Interviewer: The target is an AMP-binding enzyme C-terminal domain-containing protein from a Hydrogenedentes bacterium: MSYKVIEETLLKHPDVVEVCAIAVPKPSKEREAKAFVVLREGRKATAEELKEFLCSQVNGLSEKVEVQVIDELPKSSTGAVLRRELVKLC
The starting binder is an antibody Fv, VH then VL: VH: QVQLQESGPGLVKPSETLSVTCTVSGGSISSGPSLLGWIRQPPGKGLEWIGSIFLSGFAFYNPSLKSRVTISVDTSKNQFSLKLSSVTAADTAVYYCARWNLEVKSDSGGYTRGESFHWGQGTLVTVSS VL: DIQMTQSPSTLSASVGDSVTITCRASQSINSRLAWYQQKPGKAPKLLIYKATTLQSGVPSRFSGSGSGTEFTLTISSLQPDDFATYYCQQYNITPFTFGQGTKLEIK

In silico complex, binder last:
Amino acid sequence: MSYKVIEETLLKHPDVVEVCAIAVPKPSKEREAKAFVVLREGRKATAEELKEFLCSQVNGLSEKVEVQVIDELPKSSTGAVLRRELVKLC
Amino acid sequence: QVQLQESGPGLVKPSETLSVTCTVSGGSISSGPSLLGWIRQPPGKGLEWIGSIFLSGFAFYNPSLKSRVTISVDTSKNQFSLKLSSVTAADTAVYYCARWNLEVKSDSGGYTRGESFHWGQGTLVTVSS
Amino acid sequence: DIQMTQSPSTLSASVGDSVTITCRASQSINSRLAWYQQKPGKAPKLLIYKATTLQSGVPSRFSGSGSGTEFTLTISSLQPDDFATYYCQQYNITPFTFGQGTKLEIK
Repeated sequence: MSYKVIEETLLKHPDVVEVCAIAVPKPSKEREAKAFVVLREGRKATAEELKEFLCSQVNGLSEKVEVQVIDELPKSSTGAVLRRELVKLC
Repeated sequence: QVQLQESGPGLVKPSETLSVTCTVSGGSISSGPSLLGWIRQPPGKGLEWIGSIFLSGFAFYNPSLKSRVTISVDTSKNQFSLKLSSVTAADTAVYYCARWNLEVKSDSGGYTRGESFHWGQGTLVTVSS
Repeated sequence: DIQMTQSPSTLSASVGDSVTITCRASQSINSRLAWYQQKPGKAPKLLIYKATTLQSGVPSRFSGSGSGTEFTLTISSLQPDDFATYYCQQYNITPFTFGQGTKLEIK
């Protein structure tokens, strides 16, 4: 599973500002990865829309990827995304 | 029960723009997450997906139709539309609108793709001089 | 692009027969396959989605099987209403594509 491809694909959606995709800590057939998406203010895209677009562009994702819209990505004082904080949201 | 009805011009001259509108009735186009689409069928031939649009207004298209196609949605009118520019006789077809439901929650707490959709009745558009 | 190839193109059968129509994808579509029935002058009608799941209101004599690249639609105990053209469609990867169709004719 290419997390970079997931992130790059979701960033093609005009409502999407930031994306971080991670492996889920307890994977199953229907839950291997999760993409956390931050939208532009006032935008209407839904998790369902973003997942449908992603899965229609990248073969092999099927039902293995979740998408969640969040207000902001957790970041360090230097601006790096804190993936360990995102794991807690899984 | 949601129903879809196409409204089109019937006849379009070559090089002009073909425009078809789909009106949703029996419910709101915005009643749940959905993917709205256009499919066409030349008389006596098979089916071709033209493109689709999300309620957010984000559309994507069959590469075979590239820059000639625009799909738009107007939720206030309960409608979505297809425009196909620079038409030729090869664009003569029955044009169908369709709606795909996206909201199916899996047992794992995730979401899955839509599992069912309805088609409109279709409208024939003929491209002729 | 994923090409969908149906066989046969035309199938003759009698009321009461059982028939099988096949659909092959040029690359894996997992189970993201739909089957449609179309009668002249009418829109396609969804029969089966996710390769095997029967759409509500469709008679149980229709069944689907397969995954990956090879799929079948089986119609057991054909009724007069079943003589129509059948299409498969993949909805896994854009562009979404249809098979060329199978015309089921009365013998």
Where does it sit?

Designer: On the target's helix residues K12, E48, E49, E52, F53, C55, S56 and Q57, and on loop residues H13 to D15, K44 to T46, V58 to G60, S62 and E63. That is an acidic surface with a few greasy spots. Antibody numbering here simply counts along each chain. Structures and binding outcomes alike are computed; nothing here has been measured.

Interviewer: The first design joins VH W100R/D107T with VL F96W. In CDR-H3, W100 packs against target E52 and D107 has no steady contact; in CDR-L3, F96 packs against target S56. Does this leave binding unchanged?

Designer: No, predicted binding goes up, by a large margin, and this design becomes the incumbent. R100 now forms a salt bridge with E52, W96 still packs on S56, and T107 touches nothing steadily. VL I93 also gains target Q57. Swapping a neutral ring for a positive charge beside an acid plausibly helps, but the three substitutions aren't separated.

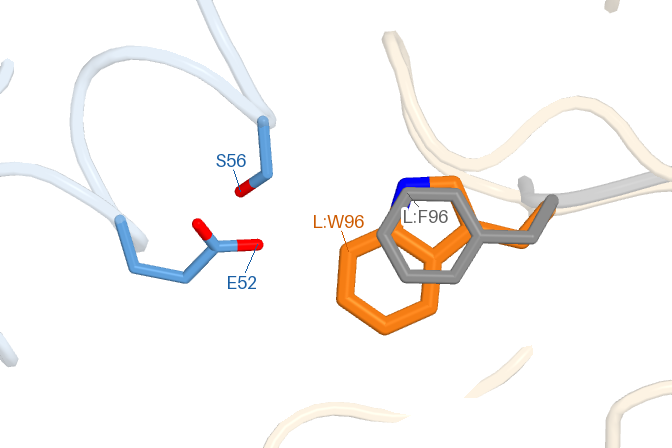
VL F96W beside target residues E52 and S56, with the old side chain in gray, the new one in orange and the target's residues in blue. In every panel, a dashed line is a polar contact in that particular model; the text goes by what most predictions agree on, which may be fewer bonds.

Interviewer: Next, VH F58M/F60Q/L102E. In CDR-H2, F58 packs on target H13, P14 and F53, while F60 only grazes S56. In CDR-H3, L102 packs on E48 and E52. Is this variant worse at binding the target than the incumbent?

Designer: Yes, it is predicted to be much worse, so the incumbent stays. The model finds no reliable placement, so there are no new contacts to read. E102 would put a negative charge where L102 met two acids, a likely problem, though the other two substitutions may share the blame.

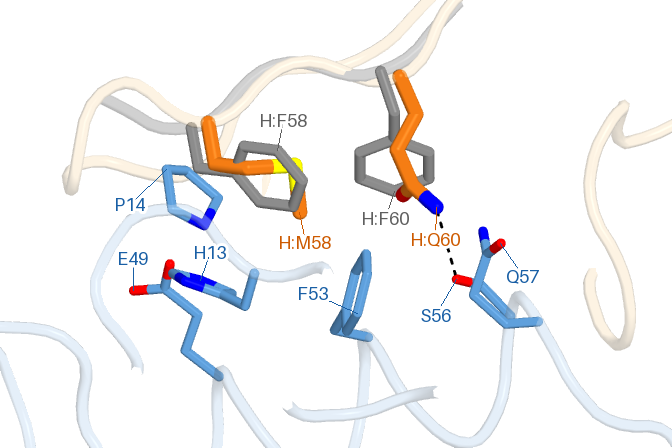
VH F58M and F60Q near target residues H13, P14, E49, F53, S56 and Q57.

Interviewer: Now a single substitution in CDR-H3, VH G110R. G110 has no steady target contact. Which better describes the variant: a stronger binder than the incumbent, or a weaker one?

Designer: A stronger binder, by prediction, and it becomes the incumbent. R110 makes no steady contact either, so the contacts don't explain the gain. A general attraction between a positive side chain and this acidic surface is a possible reason, no more.

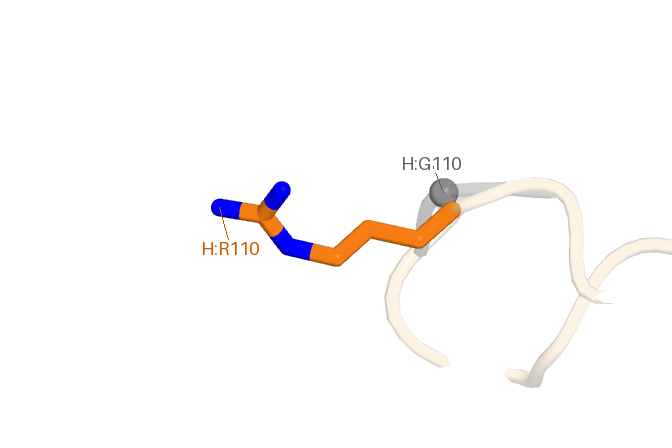
VH G110R, with no target residue close enough to be drawn.

Interviewer: In CDR-H1, VH P33G. P33 packs against target E48. Does that weaken the interaction between binder and target?

Designer: Yes, the predicted interaction weakens greatly, and the incumbent is kept. G33 has no steady contact, and nearby VH S56 loses its packing on target A45. Glycine has no side chain to fill the space P33 occupied, which probably accounts for at least part of the loss.

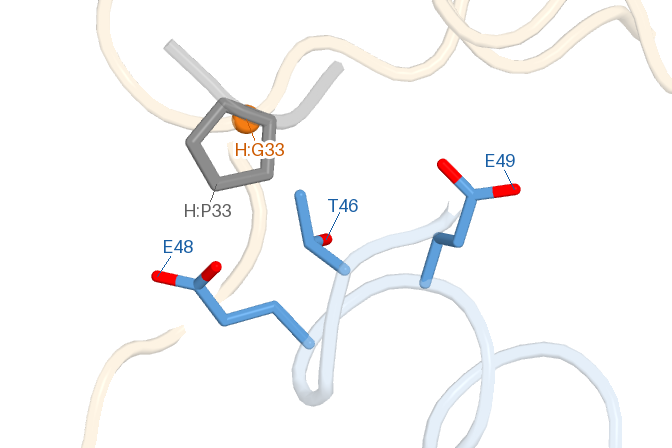
VH P33G near target residues T46, E48 and E49.

Interviewer: Then VH L35F/L55V with VL Y91N. L35, in CDR-H1, and Y91, in CDR-L3, each make only slight contact with target E52; L55, in CDR-H2, has no steady contact. Would this variant bind the target weaker than the incumbent, or stronger?

Designer: Weaker, most likely, and by a lot; the incumbent stands. The predicted complex is too uncertain to yield contacts. The old residues touched the target so little that lost contacts don't explain the size of the drop, and nothing says which substitution matters most.

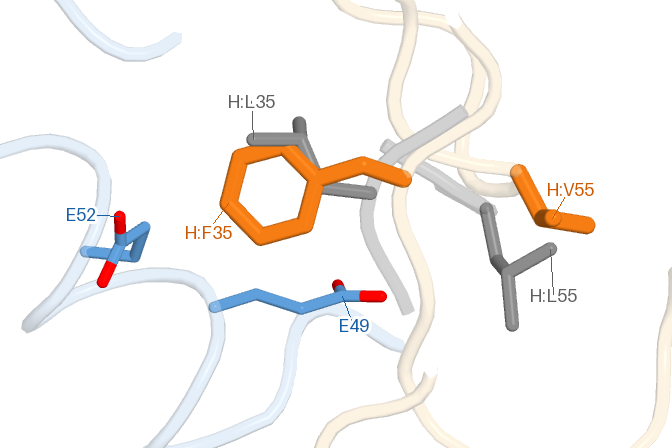
VH L35F and L55V near target residues E49 and E52.

Interviewer: VH F58Y/F60E plus VL W96F. F58 packs on target H13, P14 and F53; F60 now has no steady contact; W96 packs on S56. Which direction does binding move?

Designer: Sharply downward in the prediction, leaving the incumbent in place. Again no dependable pose emerges. E60 adds negative charge near an acidic surface, which may hurt, but Y58 adds polarity at a greasy contact and F96 shrinks a ring, so the cause stays open.

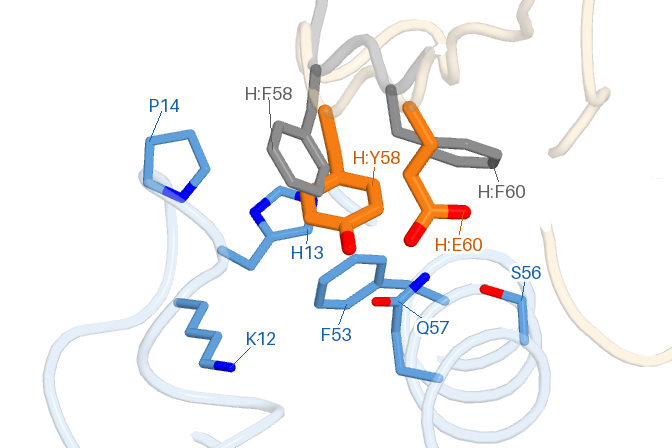
VH F58Y and F60E, laid onto the earlier design's pose, near target residues K12, H13, P14, F53, S56 and Q57.

Interviewer: In CDR-L1, VL R32Q. R32 forms a salt bridge with target E52. Does that leave binding unchanged?

Designer: No, predicted binding goes down, and far down, so the incumbent remains. Q32 has only slight contact with target E63, and VH S56 loses its packing on A45. Glutamine is polar but uncharged, so it can't replace the salt bridge; that is the likely reason.

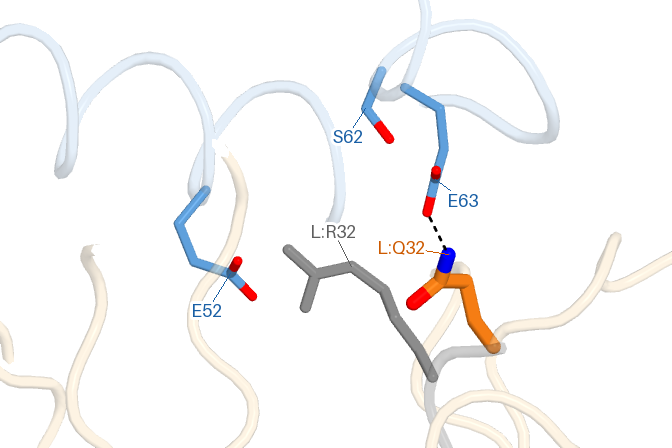
VL R32Q near target residues E52, S62 and E63.

Interviewer: VH S56R, in CDR-H2. S56 packs against target A45. Is this variant worse at binding than the incumbent?

Designer: Yes, much worse by prediction, and it isn't carried forward. The model can't settle on a pose. Positive charge might seem welcome near these acids, but arginine is far bulkier than serine, and a lack of room beside A45 is a reasonable inference.

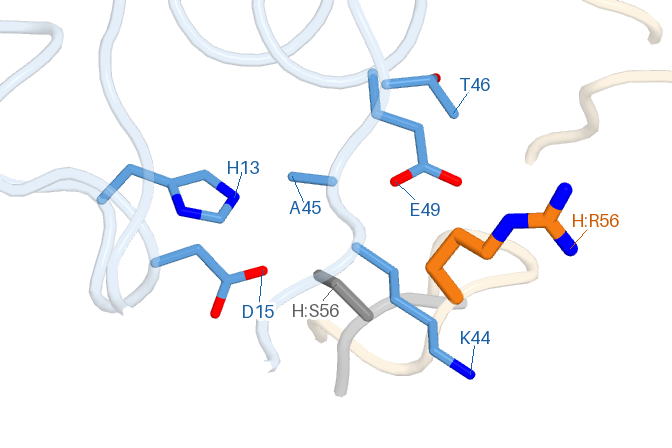
VH S56R near target residues H13, D15, K44, A45, T46 and E49.

Interviewer: VH F60L alone. In the incumbent, F60 has no steady target contact. Which better describes this one: a stronger binder, or a weaker one?

Designer: A stronger binder, the model predicts, and the new incumbent. L60 packs on target F53, which F60 did not. A greasy side chain meeting a greasy one is a plausible source of the improvement.

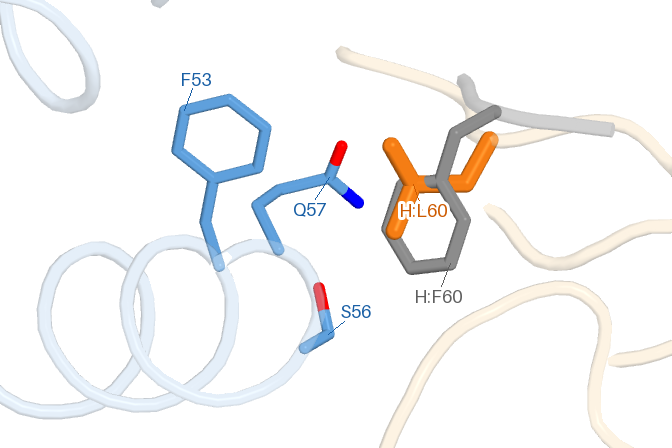
VH F60L near target residues F53, S56 and Q57.

Interviewer: From there, VH F54I/L60V with VL S28K. F54 packs on target E49, E52 and F53; L60 packs on F53; S28, in CDR-L1, hydrogen-bonds to N59 through its backbone. Does this weaken the interaction?

Designer: Yes, the predicted interaction weakens greatly, and the incumbent holds. The whole pose shifts. I54 has only slight contacts with E52, F53 and S56, V60 packs on Q57, and K28 has no steady contact. P33 loses E48, and S56 loses A45 and E49. New contacts from VH L102, E103 and V104 evidently don't compensate. Smaller side chains at 54 and 60 may fill the site less well, but the effects can't be separated.

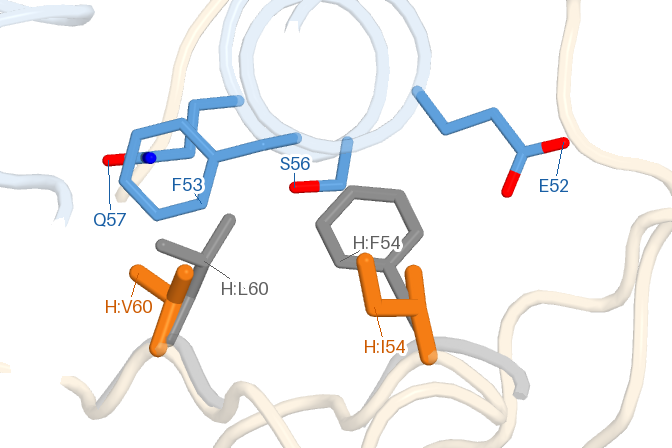
VH F54I and L60V, with the old binder laid onto the new pose, near target residues E52, F53, S56 and Q57.

Interviewer: VH S56N/E103D with VL I93Y. S56 packs on target A45 and hydrogen-bonds to E49; E103, in CDR-H3, sits near E63, like charge facing like; I93, in CDR-L3, packs on S56, Q57, V58 and N59. Weaker than the incumbent, or stronger?

Designer: Weaker, most likely, and substantially; the incumbent stays. N56 hydrogen-bonds to target D15 instead, D103 makes slight contact with E48, and Y93 keeps all its partners but S56. VH L102 gains E49. Losing S56's contacts with A45 and E49 may matter, but three substitutions are mixed together.

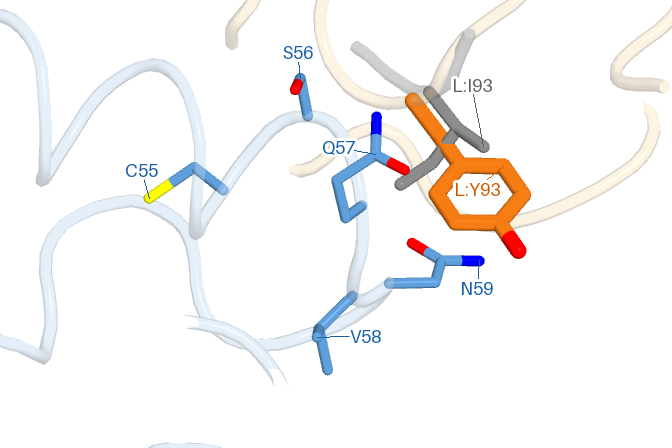
VL I93Y near target residues C55, S56, Q57, V58 and N59.

Interviewer: VH F58I/Y111W with VL I93V. F58 packs on H13, P14 and F53; Y111, in CDR-H3, hydrogen-bonds to target E63; I93 packs on S56, Q57, V58 and N59. Which direction does binding move?

Designer: Downward, by prediction, though less severely than in the sharpest drops; the incumbent is unchanged. I58 loses F53, W111 has no steady contact, and V93 loses Q57. VH S56 also loses A45. A new salt bridge from VH K105 to target E30 doesn't make up the difference. Smaller greasy side chains cover less surface, a likely but shared cause.

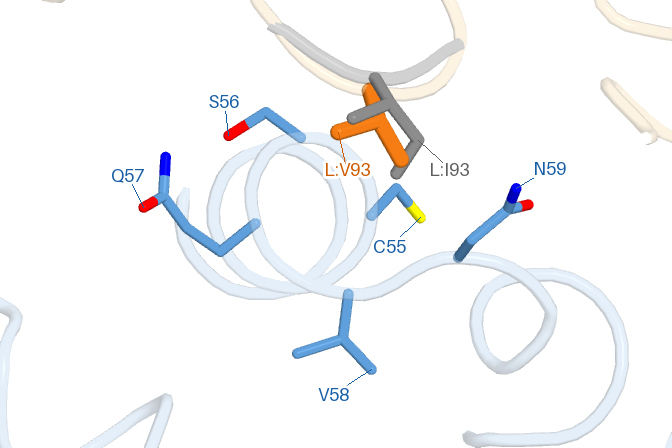
VL I93V near target residues C55, S56, Q57, V58 and N59.

Interviewer: VL R32G takes away the arginine that bridges target E52. Does it leave binding unchanged?

Designer: No, predicted binding goes down, plainly but not drastically, and R32 is retained. G32 has no steady contact. VH R113 picks up a salt bridge with E52 and packs on C55, while VH R110 reaches E30. Those replacement charges may soften the loss without cancelling it.

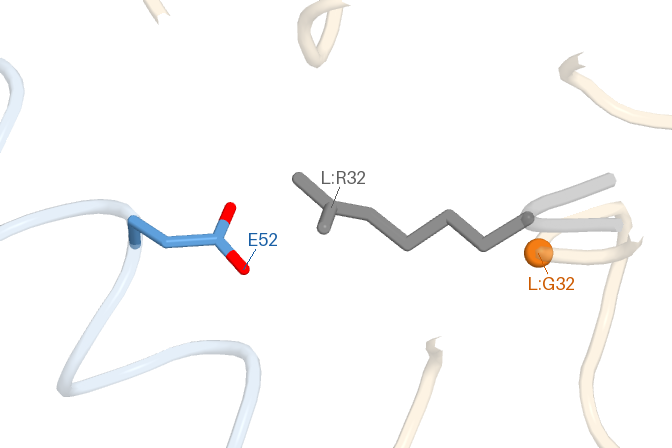
VL R32G near target residue E52.

Interviewer: VL W96Y. W96 packs against target S56. Is it worse than the incumbent?

Designer: No, it is predicted to be roughly equivalent, so the incumbent is kept. Y96 makes slight contact with E52 and S56, and VL I93 loses Q57. Tyrosine keeps an aromatic ring here, which may be enough.

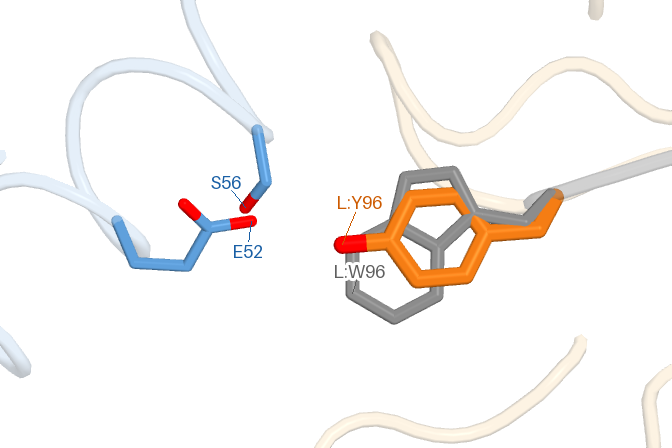
VL W96Y near target residues E52 and S56.

Interviewer: VH F58P with VL S28D/I93L. F58 packs on H13, P14 and F53, S28's backbone hydrogen-bonds to N59, and I93 packs on S56 through N59. A stronger binder, or a weaker one?

Designer: A much weaker one, according to the model, and the incumbent survives. No trustworthy pose appears. P58 is smaller than phenylalanine and D28 adds negative charge to an acidic neighborhood; either could contribute, and neither is isolated.

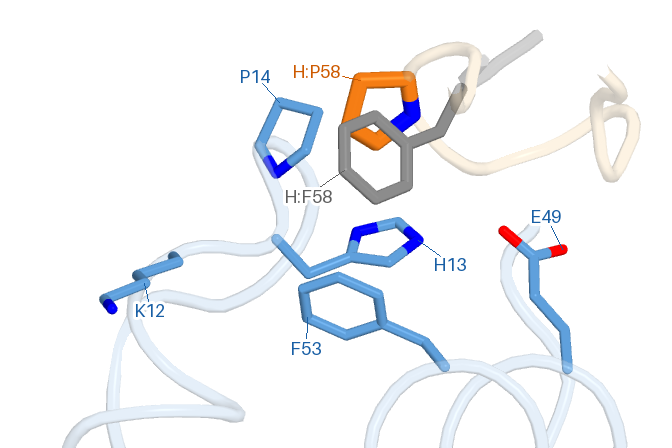
VH F58P, laid onto the earlier design's pose, near target residues K12, H13, P14, E49 and F53.

Interviewer: VH F58L on its own, then, with the same three contacts at stake. Does it weaken the interaction?

Designer: No, the predicted interaction is essentially unaffected, and the incumbent keeps its place. L58 still packs on H13, P14 and F53. A greasy side chain of good size seems sufficient, with no ring required.

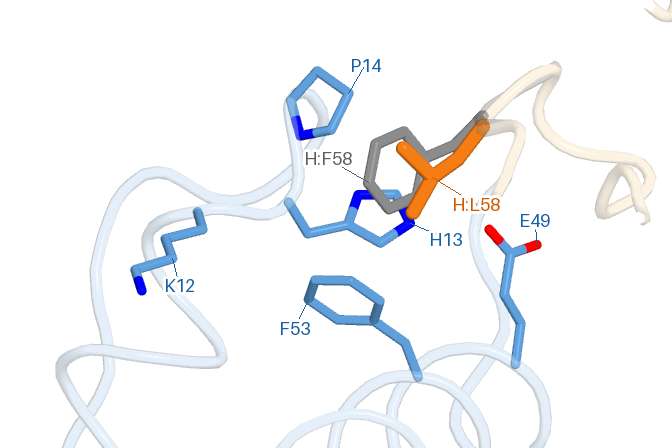
VH F58L near target residues K12, H13, P14, E49 and F53.

Interviewer: And VH F54M. F54 packs on E49, E52 and F53. Weaker than the incumbent, or stronger?

Designer: Weaker, most likely, by a large margin; it is not adopted. M54 keeps all three contacts, VH L35 gains E52 and VL R32 gains S62, while VL W96 loses S56. The contacts don't fully explain so large a drop. Loss of the aromatic ring is one possible reason.

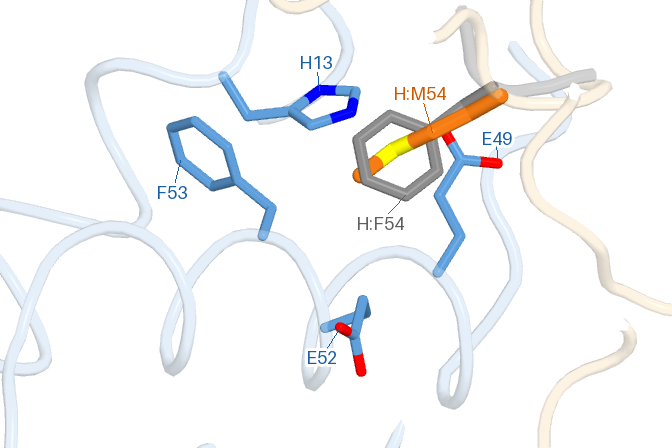
VH F54M near target residues H13, E49, E52 and F53.

Interviewer: Which design stands at the end?

Designer: The one carrying VH F60L/W100R/D107T/G110R and VL F96W, predicted to bind far better than the start: VH: QVQLQESGPGLVKPSETLSVTCTVSGGSISSGPSLLGWIRQPPGKGLEWIGSIFLSGFALYNPSLKSRVTISVDTSKNQFSLKLSSVTAADTAVYYCARRNLEVKSTSGRYTRGESFHWGQGTLVTVSS VL: DIQMTQSPSTLSASVGDSVTITCRASQSINSRLAWYQQKPGKAPKLLIYKATTLQSGVPSRFSGSGSGTEFTLTISSLQPDDFATYYCQQYNITPWTFGQGTKLEIK

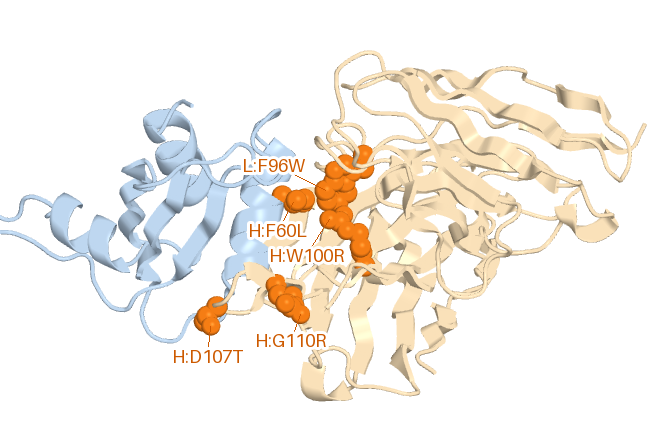
The whole final complex, with the target in pale blue, the binder in pale orange and the side chains that differ from the start as orange spheres.

Interviewer: So what does this target want from a binder?

Designer: The predictions favor positive charge facing E52: VL R32 matters in both substitutions tried, and VH R100 arrives with a large gain, though not alone. VH R110 helps without a visible contact. Around F53, they favor phenylalanine at VH 54 and leucine at VH 60, while VH 58 accepts phenylalanine or leucine. VH P33 should stay to cover E48, and VH S56 should stay small. VL 96 takes tryptophan or tyrosine. VL I93 is best left alone, though its replacements were only tried in company.

Interviewer: And what should be avoided?

Designer: Bulk at VH 56, an empty position at VH 33, and loss of charge at VL 32. Added acids are a sensible worry too: L102E, F60E and S28D all appear in designs that fare much worse, but always alongside other substitutions, so that lesson remains tentative.